# Fitting a minibinder to a DUF1488 domain

How does a small protein hold a surface that is partly greasy and partly polar? Our target, a DUF1488 domain-containing protein from Nitrosomonadales, offers a strand edge with backbone groups to pair, beside helices that mix hydrocarbon side chains with histidines and an aspartate. All structures and binding effects here come from calculation, and only experiments could confirm them.

The target: MNHHRVKRNEFRLGDGAAVSIEYWTDPKTVCVAAFGTDGHQISLAVYQASVDSADAFNPQIQEALIDSLANALEYDLINHPEIHVRKR

The starting binder: MKKLPIEFDGLFPIFKELVELLIKKGIKFRLEAEIEDEDGNTYTITIELDDENNVVISLEDGSNVYEYEESVEDVTLEDLVEWFKELLKKLQ

In silico complex, binder last:
């Protein structure tokens, strides 16, 4: 099944590579990963969070999950690219 | 030797802060980092608040599952950080 990915942020790695932090959601779940301009996942990790009820998955919680996971992944990609970025 | 080095400097403070928020709101949750090494091996680190109000931190490396578990009433943020660091050492 194709997930609808939404861009959250874009930046360049130290080697100049353009990276897009993107998220997608399912009922009660947020997933975050990083992608190159070719659309392939460039991050070795996927960060994800799910909650146990639709009431708990309100817009404020969704935004908090997205913001937290995206910031964490961006930080790790920038500061530790040798272990978080796929060799190209 | 372990294949995946331990460097999740962005993840530590964000997971701690997010977990604290969710626990205070009483929201049951599962936070997960799924990591693939260059050989295609998959590792999963999970923090969850389960149906019995226990905080469970786990690491799965394809063959093993390592866990720490404590009642949400007894766990502190410092404990969560230390458990997370201990689990990451299993990858070494």
């Amino acid at each position: 099944m194709n997930h609808h990915r939404v861009k959250r942020n874009e930046f360049r790695l130290g080697d100049g590579a353009a990276v897009s932090i993107e998220y997608w959601t399912d009922p009660k779940t947020v997933c975050v990963a990083a992608f190159g301009t070719d659309g392939h996942q460039i991050s070795l990790a996927v960060y994800q969070a799910s909650v146990d009820s639709a009431d708990a998955f309100n817009p404020q919680i969704q935004e908090a999950l997205i913001d937290s996971l995206a910031n964490a992944l961006e930080y790790d990609l920038i500061n530790h690219p040798e272990i978080h970025v796929r060799k190209r | 030797m372990k294949k995946l080095p331990i460097e999740f400097d962005g993840l530590f403070p964000i997971f701690k802060e997010l977990v604290e928020l969710l626990i205070k709101k009483g929201i049951k949750f599962r936070l997960e980092a799924e990591i693939e090494d260059e050989d295609g091996n998959t590792y999963t680190i999970t923090i969850e608040l389960d149906d019995e109000n226990n905080v469970v931190i786990s690491l799965e490396d394809g063959s093993n599952v390592y866990e720490y578990e404590e009642s949400v009433e007894d766990v502190t943020l410092e404990d969560l950080v230390e458990w997370f660091k201990e689990l990451l050492k299993k990858l070494q």

Every mutation is in the binder. We compare each variant with the reference, the best design so far.

## L11Q/A33P

Helix residue L11 and strand residue A33 both rest against target Y47. Replacing them is predicted to be very harmful, and no reliable pose emerges. Proline lacks the backbone NH used in strand pairing and glutamine adds polarity, so either could be responsible.

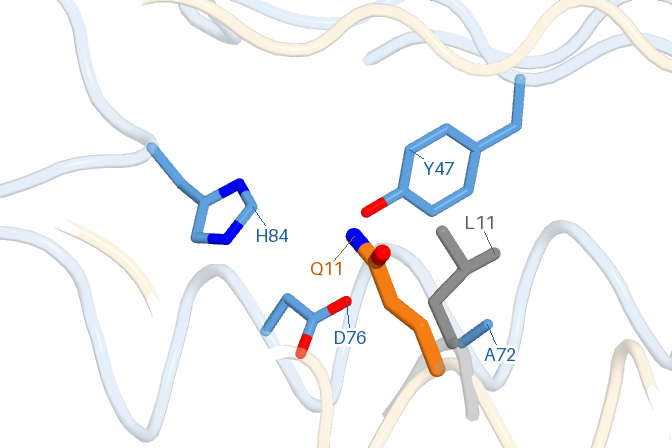
L11Q laid onto the earlier pose near target Y47 and D76, with the old side chain gray, the new orange and target residues blue. Throughout, dashed lines are the polar contacts of just the one model drawn; the discussion ignores those that don't recur across predictions.

## F8V/G10N

F8 leans on target H84, while G10's backbone hydrogen-bonds to target D76. The calculation disfavors this variant. N10 bonds to target Y75, but V8 makes no lasting contact and neighboring backbone bonds vanish, perhaps outweighing the gain.

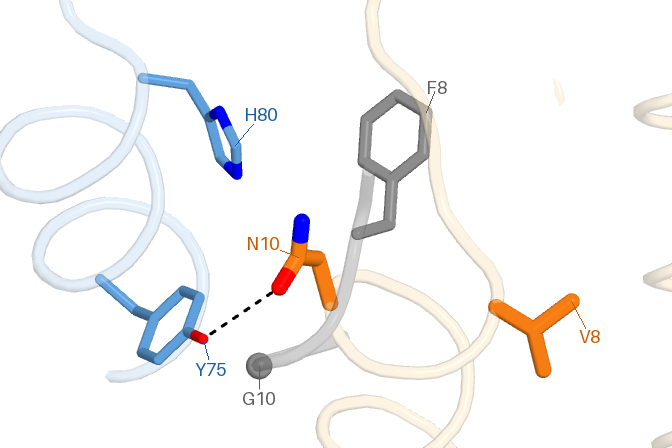
F8V/G10N near target Y75 and H80, with the old binder laid onto the new pose.

## L11K/E32K

L11 touches target Y47; E32 pairs with target Q48 and adds a side-chain hydrogen bond. The modelled interaction gets weaker. K11 trades Y47 for a salt bridge to target D76, and K32 loses the extra bond. The bridge apparently cannot repay those losses.

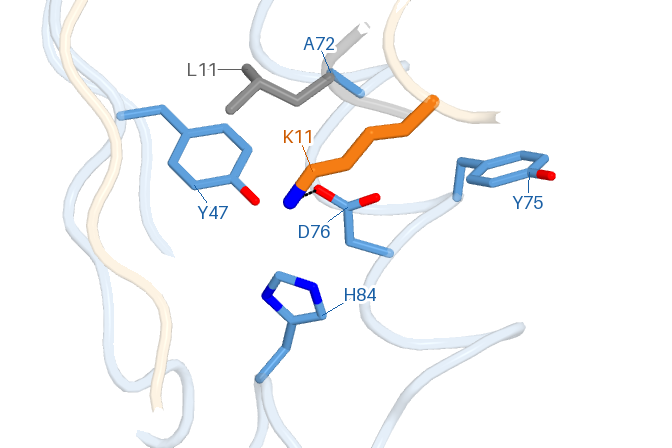
L11K among target Y47, Y75 and D76.

## R30E/E38R

R30 pairs backbones with target S50, and loop residue E38 forms a salt bridge with target K87. This double charge reversal is inferior by the score. Pairing survives, but R38 moves to target E82, and binder E36 loses its bridge to target R86. The two broken bridges may explain it.

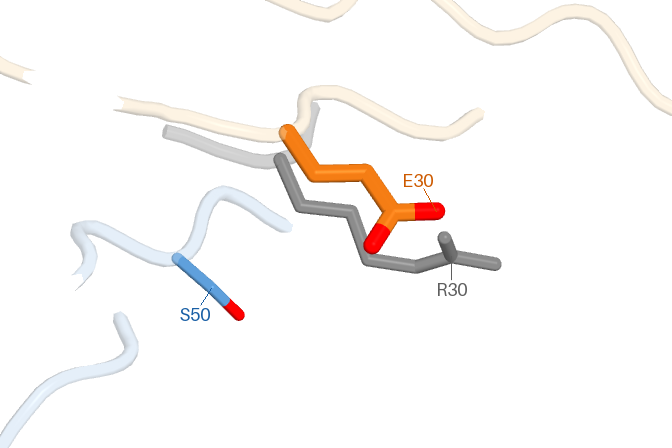
R30E beside target S50.

## D9K/I27Y

Helix residue D9 hydrogen-bonds to target D76 and H80; loop residue I27 nestles among target V51, A56 and I61. The pair is predicted to be severely damaging. K9 only grazes its partners, while Y27 exchanges V51 for a bond to target N58. Either disruption could matter.

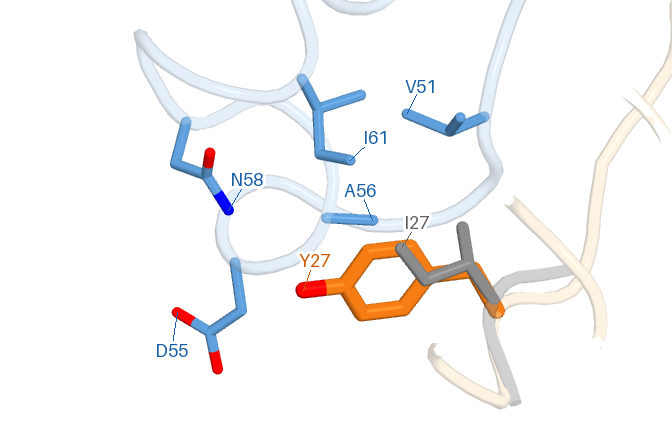
I27Y among target V51, A56, N58 and I61.

## D9G/A33P

Here we change D9, with its polar bonds, and A33, against target Y47. The calculation strongly disfavors the result and finds no dependable pose. Both proline variants share this fate, suggesting a disrupted strand, although glycine may also loosen the helix.

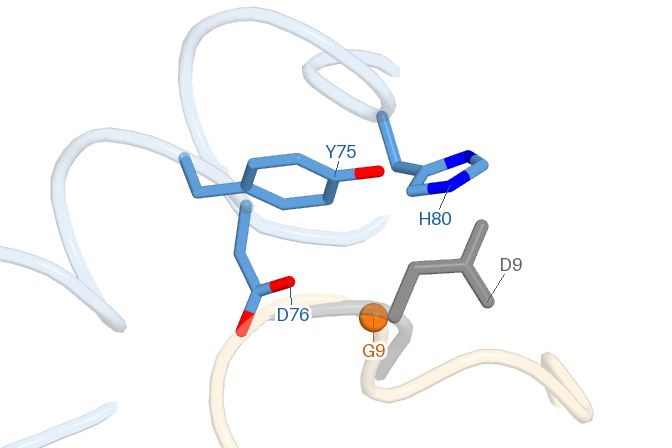
D9G near target Y75, D76 and H80.

## M1S/L21M

M1 has no stable target contact, and helix residue L21 merely brushes target A64. This variant is superior by the score and becomes the reference. S1 stays uninvolved, while M21 reaches target I61. Methionine's longer, flexible chain plausibly helps, though it is not tested alone.

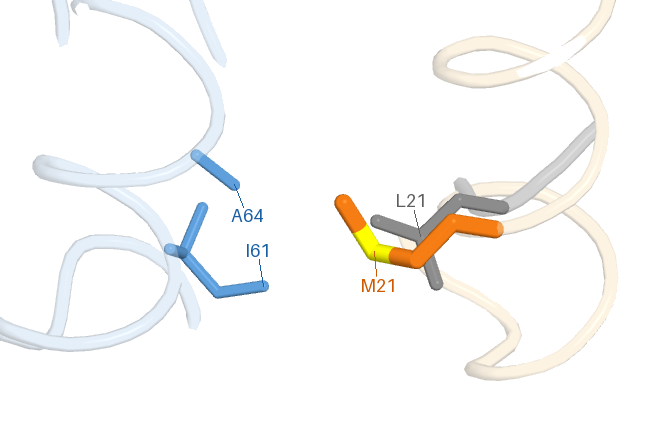
L21M beside target I61 and A64.

## E7I/I14F

Along the binder's first helix, E7 touches target H80, and I14 covers target S68 and A72. The modelled interaction gets stronger, so both mutations carry forward. I7 meets target I83 and bonds to H84 through backbone, while F14 extends to target N71. Broader nonpolar coverage is a likely reason.

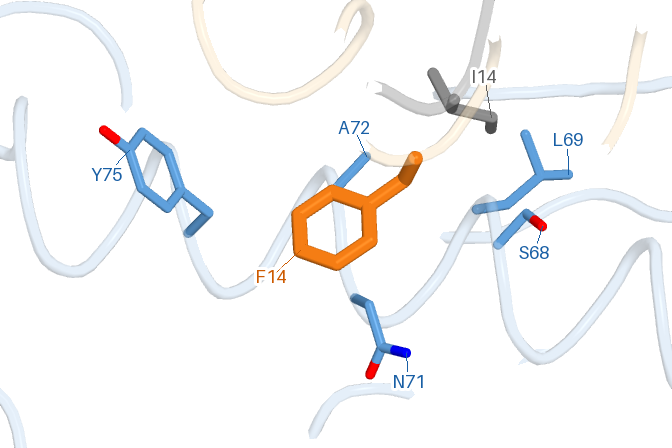
I14F over target S68, N71 and A72.

## F14H/L31I

F14 now spans target S68, N71 and A72, and strand residue L31 sits against target A49. These mutations are predicted to be harmless but bring no gain, so the reference stays. H14 keeps N71 and A72, while I31 only skims the target. A smaller ring seems adequate.

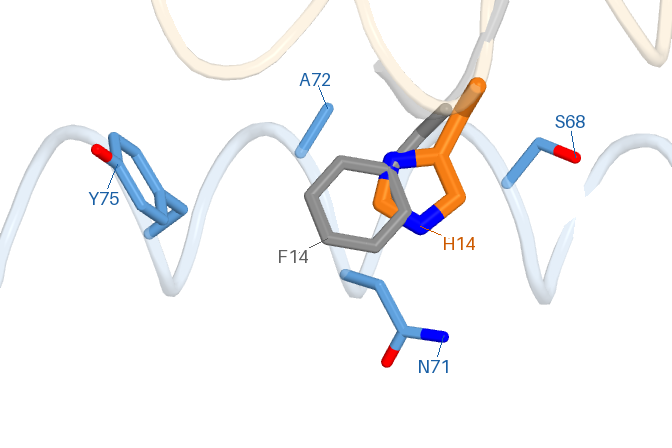
F14H near target S68, N71 and A72.

## D9E/F29L

D9 bonds to target D76 and H80; strand residue F29 scarcely reaches target S50 and V51. The variant is far inferior by the score. E9 bonds to target Y75 and H80 but loses D76, and L29 remains marginal. These shifts hardly explain so large a drop; F29 might support the binder's own fold.

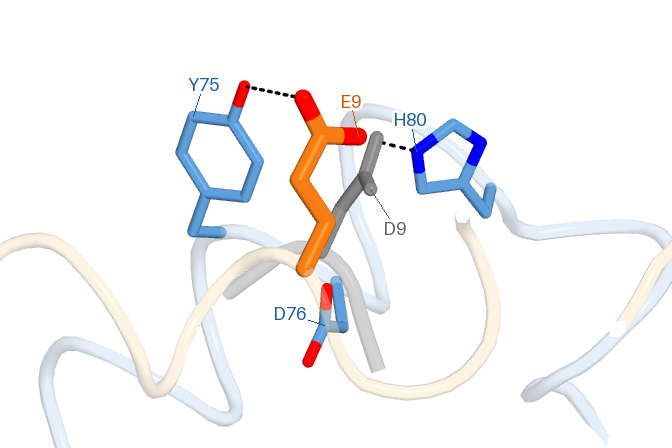
D9E among target Y75, D76 and H80.

## F14W/E38V

We revisit F14, on the target helix, and E38, bridged to target K87. The change is predicted to be tolerated, leaving the reference in place. W14 covers the same residues, and V38 lets go. Position 14 seems to accept various rings, and this bridge looks dispensable.

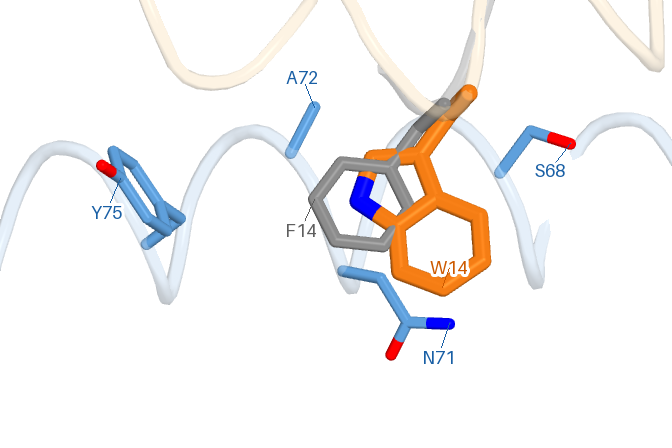
F14W over target S68, N71 and A72.

## F15Q/K28D

Helix residue F15 has no persistent target contact, while loop residue K28 pairs backbones with target D52. The modelled interaction gets much weaker. D28 keeps the pairing but sets acid beside acid, and Q15 just brushes target S68 and L69. Repulsion is plausible, as is poorer packing within the binder.

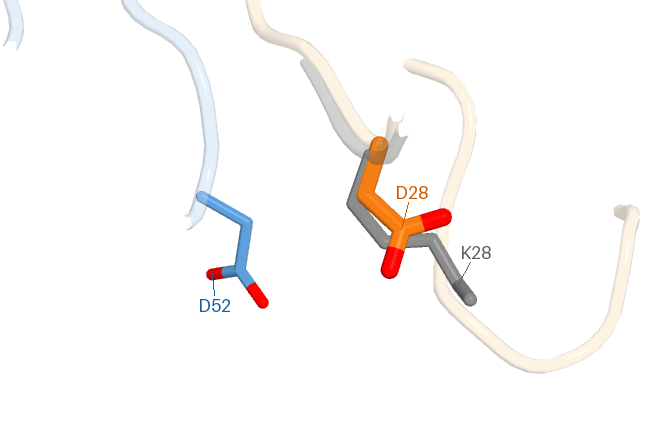
K28D beside target D52.

## K3R/L11Y/R30A/E32H

K3 forms a salt bridge with target E82, L11 touches target Y47, and R30 and E32 pair with target S50 and Q48. Together, the mutations are predicted to be harmful. R3 shifts to target I83, while the other three keep their partners. The contacts single out no cause.

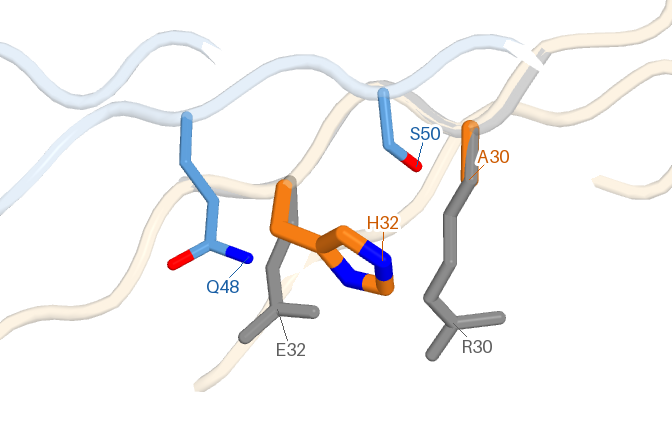
R30A/E32H opposite target S50 and Q48.

## L22I/E32F

Helix residue L22 touches target I61, and E32 pairs with target Q48. The calculation disfavors this variant heavily. F32 keeps the pairing and lies against Q48, but I22 loses I61, and binder I35 leaves target L44 and I83. Isoleucine's branching may unsettle the helix, though F32 could contribute.

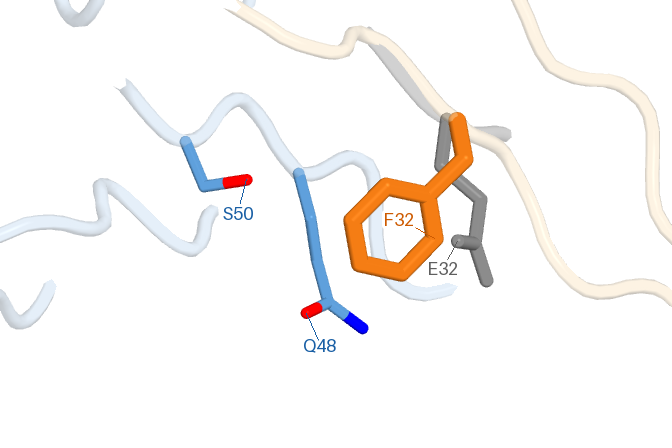
E32F near target Q48 and S50.

## K3E/F8I/L18R/E36D

K3 bridges to target E82, and F8 now touches target Y47. L18 lies on target A64, L65 and S68, while E36 grazes target L44. The combination is predicted to be highly damaging. E3 loses the bridge, I8 disengages, and R18 bonds to S68 but abandons L65. D36 gains backbone pairing with L44, probably too little to offset the lost packing.

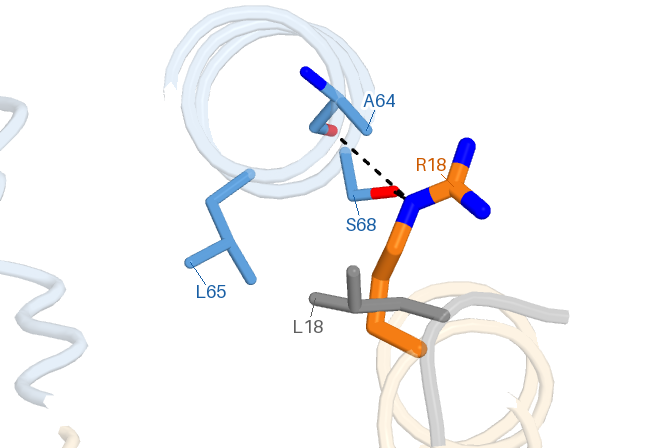
L18R against target A64, L65 and S68.

## K3H/G10D/E34R/K90H

K3 bridges to target E82, G10's backbone bonds to target D76, and E34 pairs with target V46. K90, in the second helix, has no regular target partner. This set is predicted to be advantageous and becomes the reference. H3 rests on target I83, R34 keeps its pairing, and H90 stays clear. D10 hydrogen-bonds to target H80 and H84, which may outweigh its closeness to acidic D76, though no mutation is isolated.

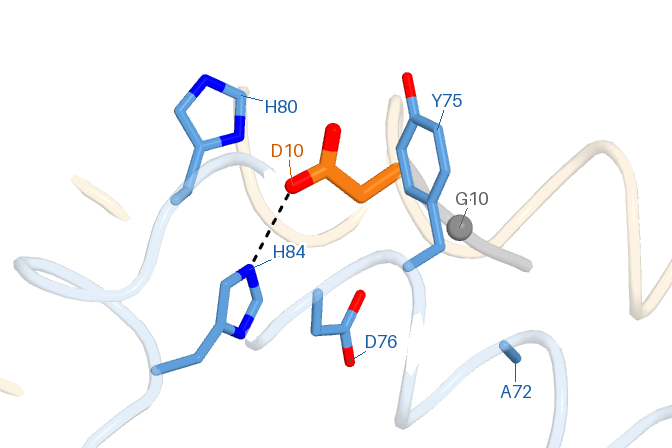
G10D among target Y75, D76, H80 and H84.

## H3K/D9E

H3 touches target I83, and D9 no longer holds any target residue steadily. By the score, this variant is greatly inferior. K3 still meets I83 and E9 stays unengaged, but binder F14 loses a backbone bond to target S68, and binder L18 leaves target L69. The helix may shift; local contacts offer no explanation.

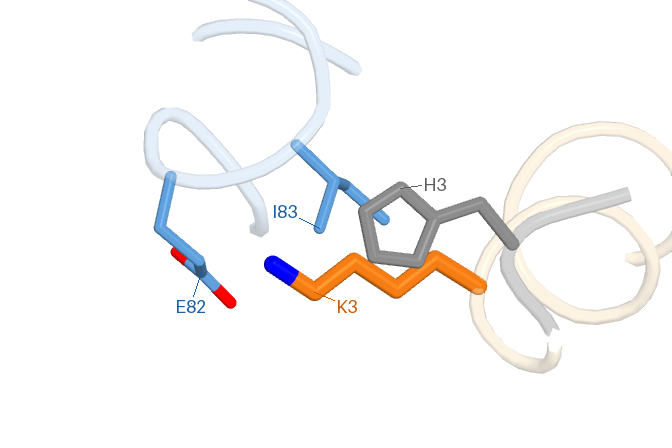
H3K near target E82 and I83.

## L11H/A33T

L11 and A33 still share target Y47. Changing them makes the modelled interaction far weaker. Both replacements keep Y47, and H11 bonds to target D76, but binder I6 loses target H80 and I83. Extra polarity or bulk around the tyrosine may displace the helix.

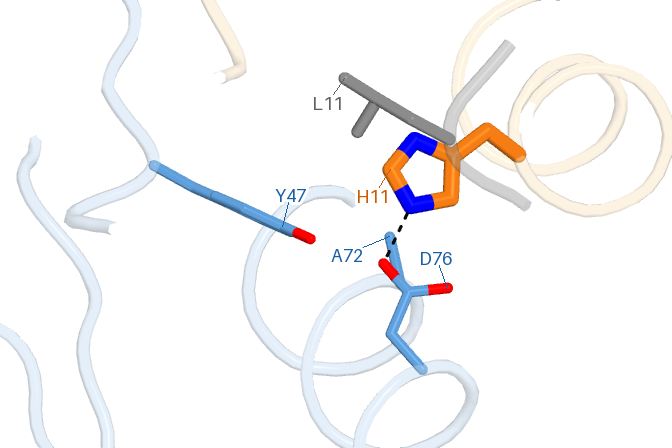
L11H near target Y47, A72 and D76.

## The final design

The overall best carries M1S/K3H/E7I/G10D/I14F/L21M/E34R/K90H. It is far superior to the start by the score, with a confidently predicted interface.

Its sequence: SKHLPIIFDDLFPFFKELVEMLIKKGIKFRLEARIEDEDGNTYTITIELDDENNVVISLEDGSNVYEYEESVEDVTLEDLVEWFKELLKHLQ

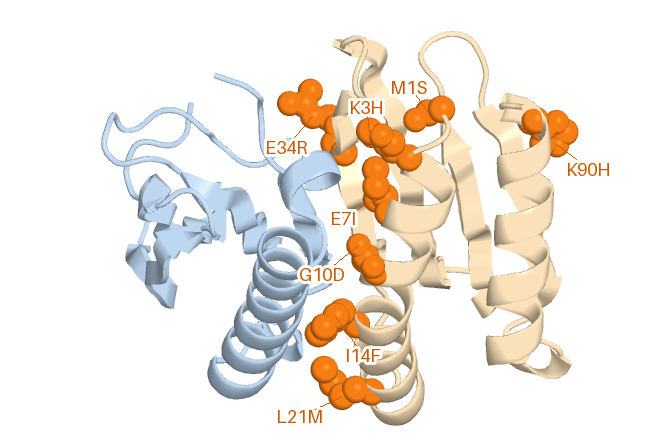
The final complex, with the target pale blue, the binder pale orange and side chains that differ from the start as orange spheres.

## What this target wants

The predictions favor a binder strand whose positions 28, 30, 32, 34 and 36 pair backbones with the target from D52 to L44. Beside it, they favor nonpolar side chains: L11 and a small A33 at target Y47, L18 at target L65 and L69, I27 at target V51 and I61, and I6 and I7 at target I83. Methionine at 21 accompanies a gain, although its contact is not steady in the final model. Position 14 suits a ring over target A72, and aspartate at 10 can engage target H80 and H84.

The calculations argue against proline in the pairing strand, an acid at 28 facing target D52, and polar or charged replacements at 11 and 18. Every variant that alters binder D9 or E32 also fares worse. Because mutations always come in groups, these position-by-position preferences remain inferences.